Substitutions in a minibinder and their predicted effects

The target is a 3-hydroxyisobutyrate dehydrogenase-like NAD-binding domain-containing protein from Pentapetalae.

Target sequence: MGRCTYMGEVGCGQSCKIANQMVGSANLVGLSEALTFAEHAGLDLKSVLNGIRGGAEGNMIIELFGERMIERDFRSGGFVEYLVKDLGMGLDVVESEDEGVCALPSAALYKNLFSAMIANGDAKLGLQALITVIERLNGIHKSQASTQVVNCDGC

Starting binder sequence: HDDDLSDEEREERRELRREAEDIREEIRVLQQELADGKPKGPRQRRVNVLFIKYYRKLLRWVLEDLA

Here is the predicted structure of the unmutated complex.
């Protein structure tokens, strides 16, 4: 085996962690855009999610966050700032060193989108709330889960 | 030593410690939901289990950054 062709389960290196965060970010952004597009196209979002889940595009991010996006369940994960830091570290390494041909245009975009989530005051929401960033870019005004008034009749 | 850290390094480490505690709290909540029977079916229970595994991986990463 070549050096580091596998990620170990214990002691995952900094570069492996950053690579994992890039793939996770890509999947969250892709899912957020896919659901925004599907809703614009008038599709049933649960049916779209099930199709993605069952196809070659299925992944753990879809299983974790897909229904939460549709149901607007943005309960806290609180980890967006950590993700933004990791993406930034990966971009800083590539930009500040001559390591050959290593351009990461999508990682820069992902960092920017999750930074927008923080700027919107949503840093303590779960990562699935990234869909609200995509919605705002498109002028979509939905009832925000974190701003929804909850009436407690009989409290 | 903490005395040798810059103000920026001290703040970064405080944030990582806070994130580790937040992750531990999320795991505890998910475990309590399983114990309380809050997930309404087998699939929803599996999702809680997957989140716990996901957060344990995140916790390991944050703790490695602190080491």

All structures and binding effects described here are computed predictions, not measurements.

1. What does Tyr55Lys do in the binder's second helix? Prediction: It is deleterious, and the starting design remains the reference. Tyr55 lies against the target's Phe79, whereas the lysine variant cannot be placed reliably on the target. A flexible, charged side chain probably replaces that aromatic contact poorly.

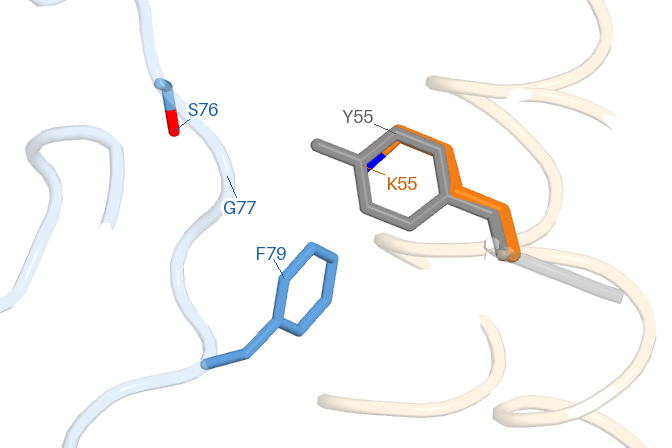
Tyr55Lys is overlaid on the reference pose near the target's Ser76, Gly77 and Phe79, with the old side chain gray, the new one orange and target residues blue. In every panel, a dashed line is a polar contact in that particular model; the text counts only contacts that most of the models share.

2. How does the neighboring substitution Tyr54Trp fare? Prediction: The effect is deleterious. Tyr54 rests on the target's Leu64. Tryptophan preserves the aromatic character, yet no dependable complex emerges, so the contacts leave this result unexplained.

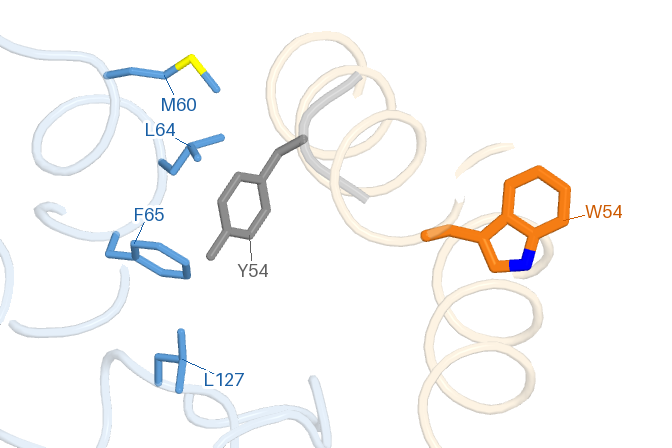
Tyr54Trp is overlaid on the reference pose beside the target's Met60, Leu64, Phe65 and Leu127.

3. What happens when Arg18Pro, Asp22Leu, Phe51Asn and Glu64Trp are combined? Prediction: Together they are deleterious, and the binding mode becomes uncertain. Of the original residues, only Phe51 makes substantial contact, against the target's Leu64, Phe65 and Arg68. Losing that packing could matter, as could a proline disrupting the first helix, but neither is tested alone.

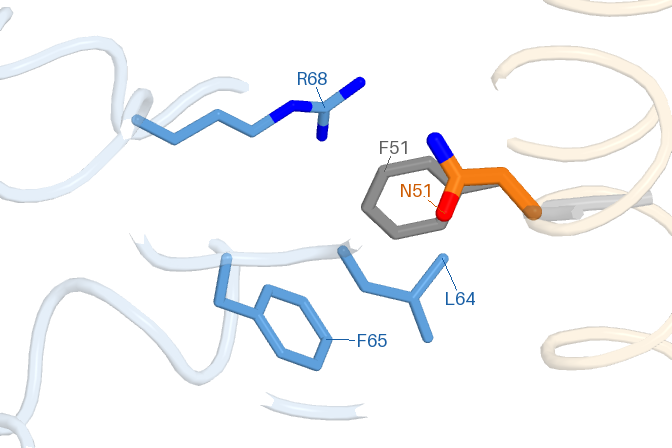
Phe51Asn is overlaid on the reference pose next to the target's Leu64, Phe65 and Arg68.

4. What follows from Leu16Met in the first helix? Prediction: This variant is deleterious. Leu16 sits against the target's Tyr82, while the methionine variant has no clear placement. Both side chains are hydrophobic, so leucine's branched, less flexible shape may be what counts.

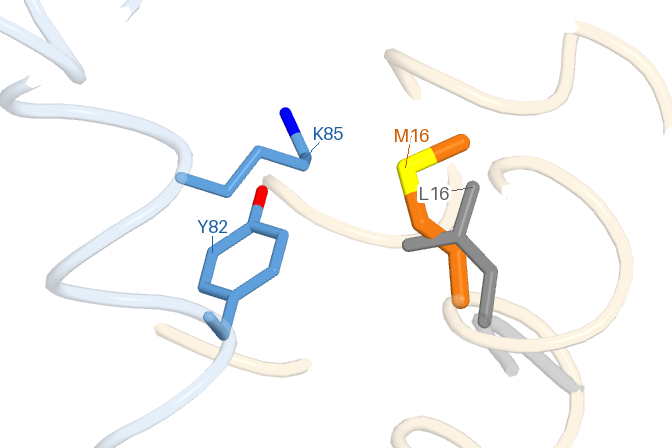
Leu16Met is shown with the target's Tyr82 and Lys85.

5. How does the binder respond to Trp61Ser, late in the second helix? Prediction: The substitution is deleterious. Trp61 covers the target's Lys17, Asn20, Gln21 and Tyr82, and makes a backbone hydrogen bond with that tyrosine. Serine is probably too small to cover this surface, and no reliable pose is found.

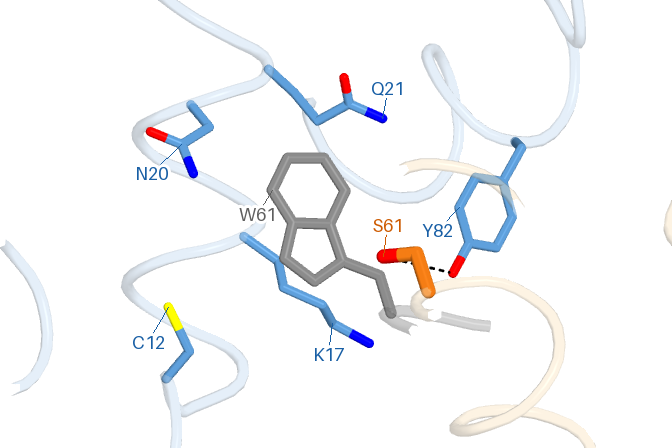
Trp61Ser is shown among the target's Cys12, Lys17, Asn20, Gln21 and Tyr82.

6. What is the effect of Glu26Leu in the first helix? Prediction: It is deleterious. Glu26 leans on the target's Phe79. Leucine might seem a natural partner for that ring, but the variant has no trustworthy pose and the contacts offer no explanation.

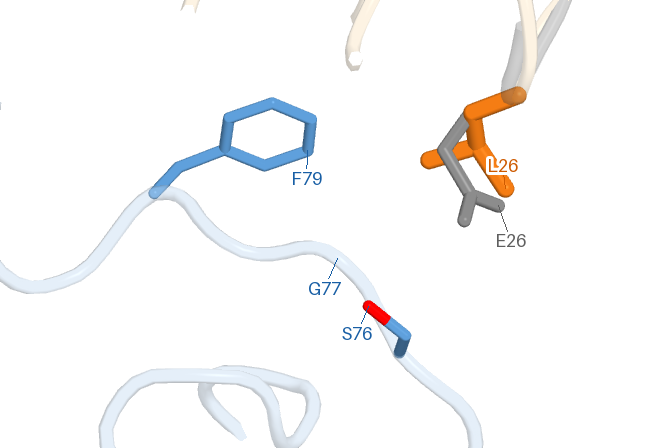
Glu26Leu is overlaid on the reference pose near the target's Ser76, Gly77 and Phe79.

7. What does Leu58Gln do in the second helix? Prediction: It is strongly beneficial, and this variant becomes the reference. Leu58 touches the target's Phe79, whereas Gln58 lies against the target's Lys17 and hydrogen-bonds to it and to Gln21. The binder shifts: its Leu16 moves from the target's Tyr82 to Gln14, its Ile23 largely leaves Phe79, and its Glu19 gains salt bridges to Lys17 and Lys85. The amide appears to suit these polar neighbors, though the new pose may contribute as much.

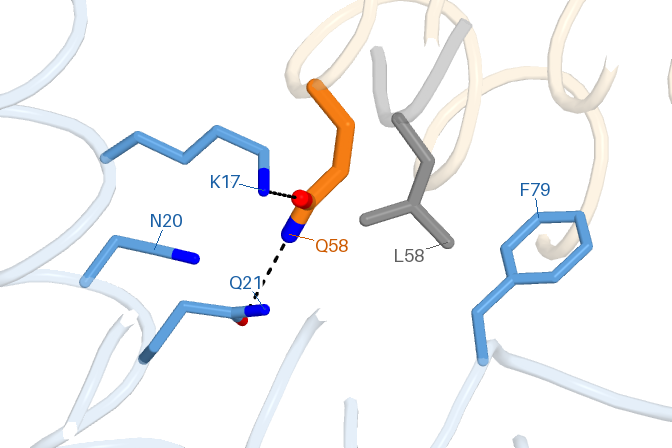
Leu58Gln is shown with the target's Lys17, Asn20, Gln21 and Phe79.

8. How do Arg43Phe, Phe51Met, Gln58Asn and Trp61Gln act together? Prediction: They are strongly deleterious, leaving no credible pose. Arg43 forms a salt bridge with the target's Glu67, which phenylalanine cannot do. The other substitutions shorten the hydrogen-bonding side chain at 58 and remove the rings at 51 and 61. Their separate effects cannot be distinguished.

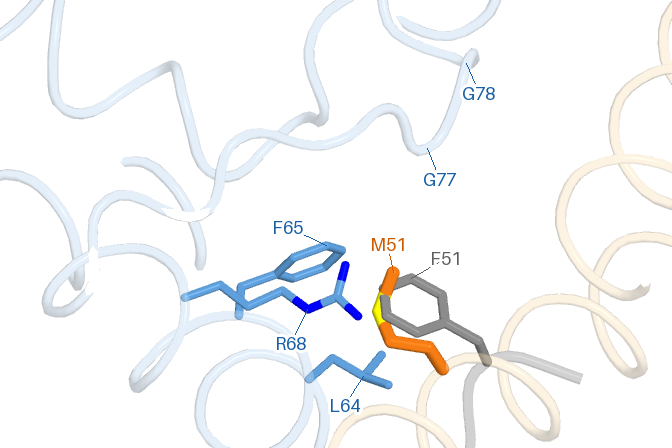
Phe51Met is shown beside the target's Leu64, Phe65, Arg68, Gly77 and Gly78.

9. What comes of Gln44Tyr, early in the second helix? Prediction: The outcome is strongly deleterious. Gln44 has no persistent target contact, yet the tyrosine variant cannot be positioned with confidence. No lost interaction at this position accounts for the result.

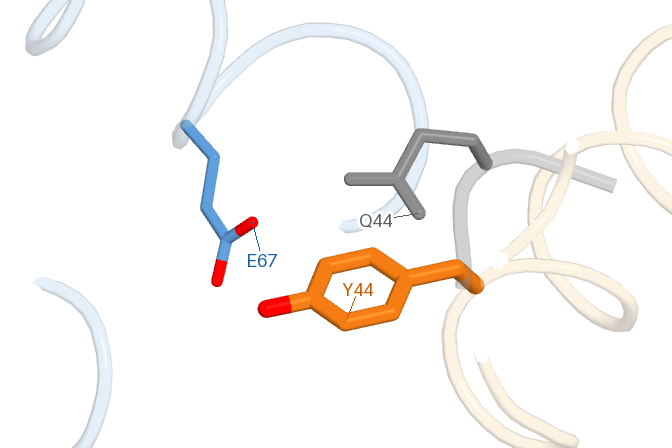
Gln44Tyr is shown near the target's Glu67.

10. What about Asp22Arg, Ile23Met, Gln58Arg and Glu64Leu? Prediction: The set is strongly deleterious, with an unresolved binding mode. In the reference, Asp22 touches the target's Phe79 and hydrogen-bonds to its Tyr82, while the binder's Ile23 and Glu64 only graze the surface. Arginine at 58 could be repelled by the target's Lys17, although this variant does not isolate that effect.

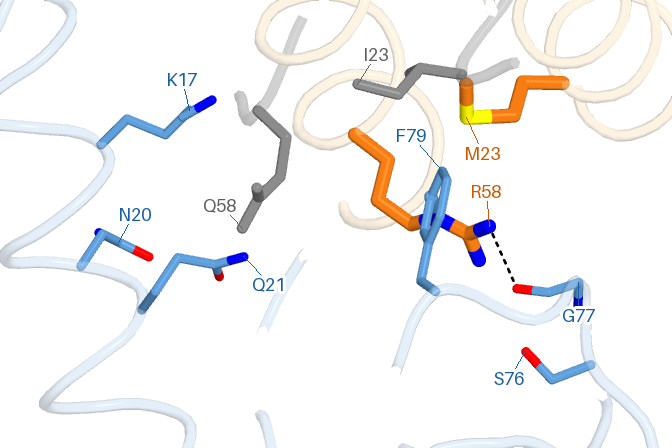
Gln58Arg and Ile23Met are shown with the target's Lys17, Asn20, Gln21, Ser76, Gly77 and Phe79.

11. How does a variant with Phe51Trp, Tyr55His, Gln58Leu and Glu64Ala compare? Prediction: It is strongly deleterious. Trp51 keeps most of phenylalanine's contacts, but His55 loses tyrosine's packing on the target's Phe79 and its hydrogen bond to the Gly78 backbone. Ala64 makes no lasting contact. Leu58 returns to the target's Phe79, the pose shifts, and the binder's Glu19 loses its bridge to the target's Lys17. The pattern suggests a partial reversal of variant 7.

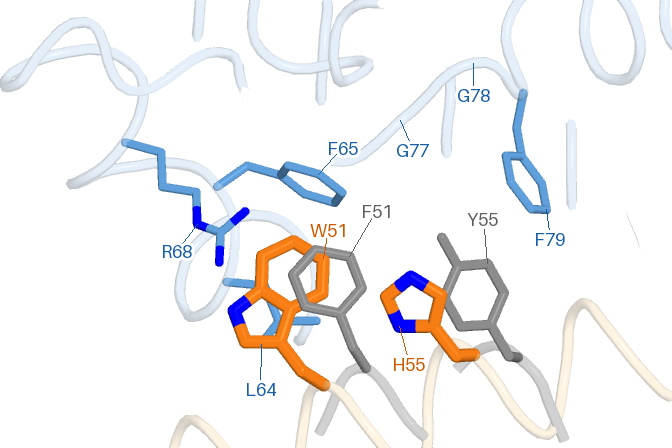
Phe51Trp and Tyr55His are shown beside the target's Leu64, Phe65, Arg68, Gly77, Gly78 and Phe79.

12. What does Glu19Asp do in the first helix? Prediction: The substitution is strongly deleterious. Glu19 reaches the target's Lys17, Lys85 and Tyr82, whereas Asp19 merely brushes Gly78. The binder moves, and its Asp22 loses the hydrogen bond to the target's Tyr82. Since the charge is unchanged, side-chain length is the likely issue.

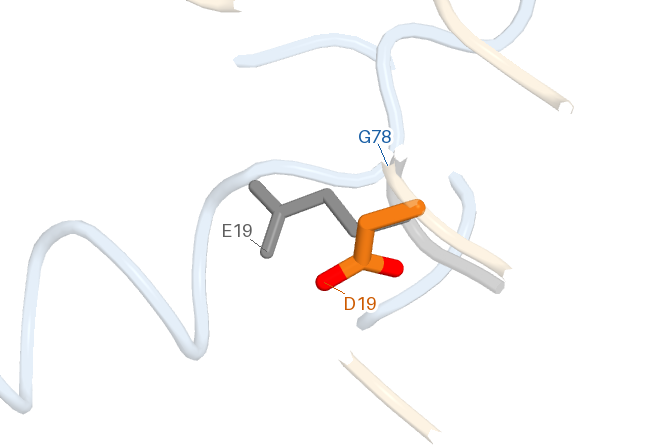
Glu19Asp is shown near the target's Gly78, with the reference binder overlaid on the variant's pose.

13. How does Arg43Leu fare? Prediction: It is strongly deleterious, and no convincing complex forms. Leucine cannot replace arginine's salt bridge to the target's Glu67. That pairing may help hold the start of the second helix in place.

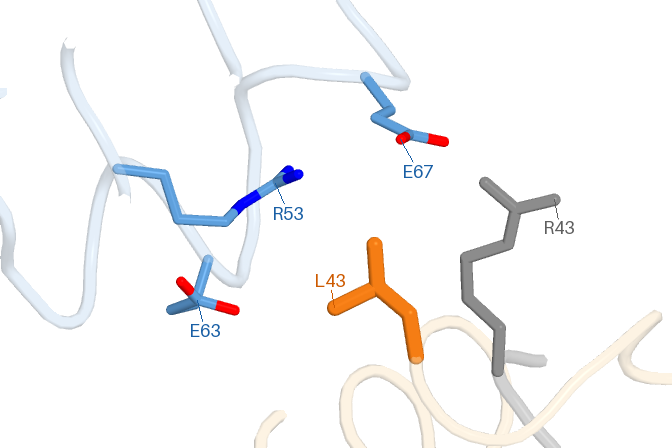
Arg43Leu is shown with the target's Arg53, Glu63 and Glu67.

14. What results from Glu12Tyr, Phe51Glu, Tyr54Trp and Lys57Met together? Prediction: The combination is beneficial and becomes the reference. In the first helix, Tyr12 replaces a glancing contact with hydrogen bonds to the backbone of the target's Glu9 and Gly11. Glu51 packs less widely than phenylalanine but forms a salt bridge with the target's Arg68. Trp54 extends beyond the target's Leu64 to Met60, Phe65, Gly78 and Leu127, and the binder's Leu50 joins it on Leu64. These gains seem to outweigh the lost hydrogen bonds from position 57 to the target's Asn20 and from Gln58 to the target's Gln21. No substitution can be credited alone. Tyr54Trp is predicted to be deleterious in variant 2, so its value probably depends on the pose or its neighbors.

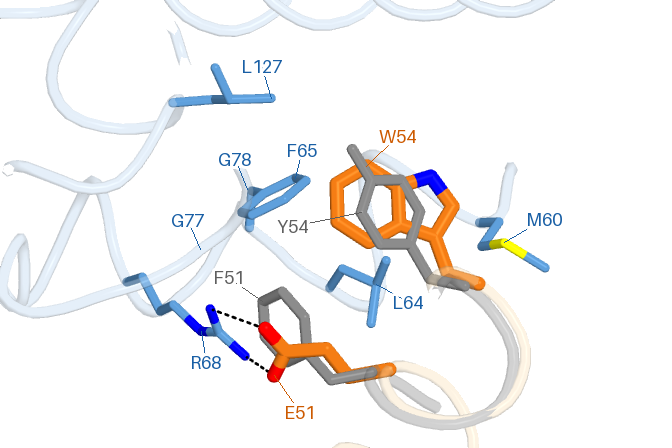
Tyr54Trp and Phe51Glu are shown against the target's Met60, Leu64, Phe65, Arg68, Gly77, Gly78 and Leu127.

15. What is the effect of Leu50Lys in the second helix? Prediction: It is deleterious. Leu50 nestles against the target's Met60 and Leu64, while lysine only skims them and Glu63. Despite some new contacts elsewhere, the binder's Trp54 leaves the target's Gly78 and Leu127, and its Tyr55 loses the bond to Gly78. This hydrophobic patch apparently prefers a nonpolar partner.

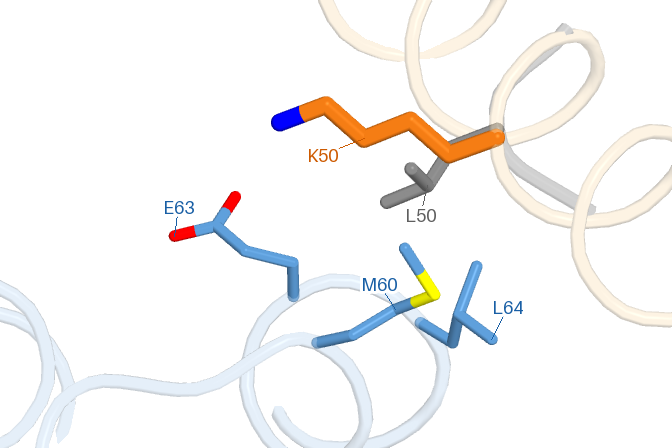
Leu50Lys is shown beside the target's Met60, Glu63 and Leu64.

16. How do Arg18Tyr, Arg43Gln, Trp61Glu and Asp65Glu combine? Prediction: Their joint effect is strongly deleterious. Position 18 remains peripheral, and Gln43 loses the bridge to the target's Glu67. Glu61 hydrogen-bonds to the target's Asn20 but gives up tryptophan's packing on Gly13, Cys16 and Lys17. At the binder's C-terminal end, Asp65 bonds to the backbone of the target's Gly13 and Gln14, whereas Glu65 keeps only the Gln14 bond. The pose shifts, and any of these losses could contribute.

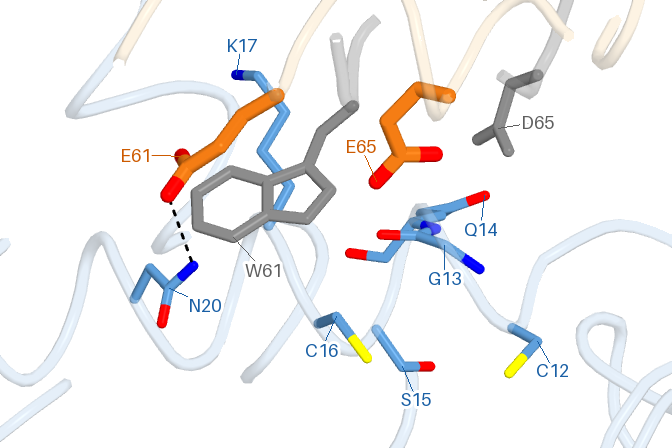
Asp65Glu and Trp61Glu are shown with the target's Cys12 through Lys17 and Asn20.

17. What happens with Arg43Lys, Tyr55Gly, Trp61His and Asp65Leu? Prediction: This variant is strongly deleterious. Lys43 preserves the bridge to the target's Glu67, but Gly55 has no side chain to reach Gly78 or Phe79. His61 retains only the contact with the target's Asn20, and Leu65 touches Gly13 and Gln14 without hydrogen bonding. The binder shifts, plausibly because several anchors weaken at once.

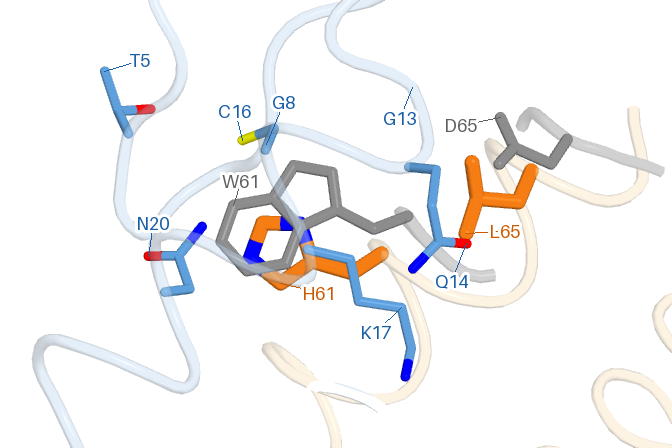
Asp65Leu and Trp61His are shown near the target's Gly13, Gln14, Cys16, Lys17 and Asn20.

The best design is variant 14, which carries Glu12Tyr, Phe51Glu, Tyr54Trp, Lys57Met and Leu58Gln. It has a confidently modelled interface and is predicted to bind far better than the starting design.

Final binder sequence: HDDDLSDEEREYRRELRREAEDIREEIRVLQQELADGKPKGPRQRRVNVLEIKWYRMQLRWVLEDLA

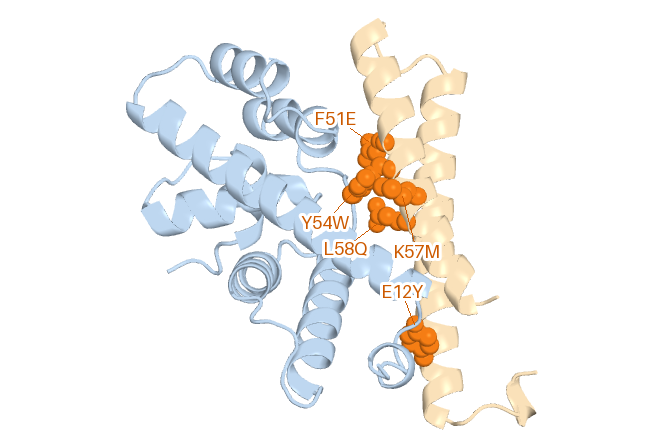
The whole final complex is shown with the target pale blue, the binder pale orange and side chains that differ from the start as orange spheres.

Against this target, the predictions favor a binder that combines hydrophobic packing with well-placed polar groups. Leucine at 50 and, in the final context, tryptophan at 54 cover the target's Met60 and Leu64. Tyrosine at 55 meets the target's Gly78 and Phe79, and tryptophan at 61 spans the surface from Gly13 to Asn20. Leu16 and Glu26 of the binder are also worth retaining.

Around the target's Lys17, the predictions favor glutamine at 58, the clearest single gain, and glutamate at 19, long enough to reach Lys85 as well. Arginine at 43 complements the target's Glu67. Glutamate at 51 pairs with the target's Arg68, while tyrosine at 12 and aspartate at 65 bond to its backbone, although these three positions are never tested alone.

The predictions argue against shrinking the aromatic residues at 55 and 61, shortening the acid at 19, putting lysine at 50, leucine at 43 or tyrosine at 44, and assuming that a conservative substitution will be neutral.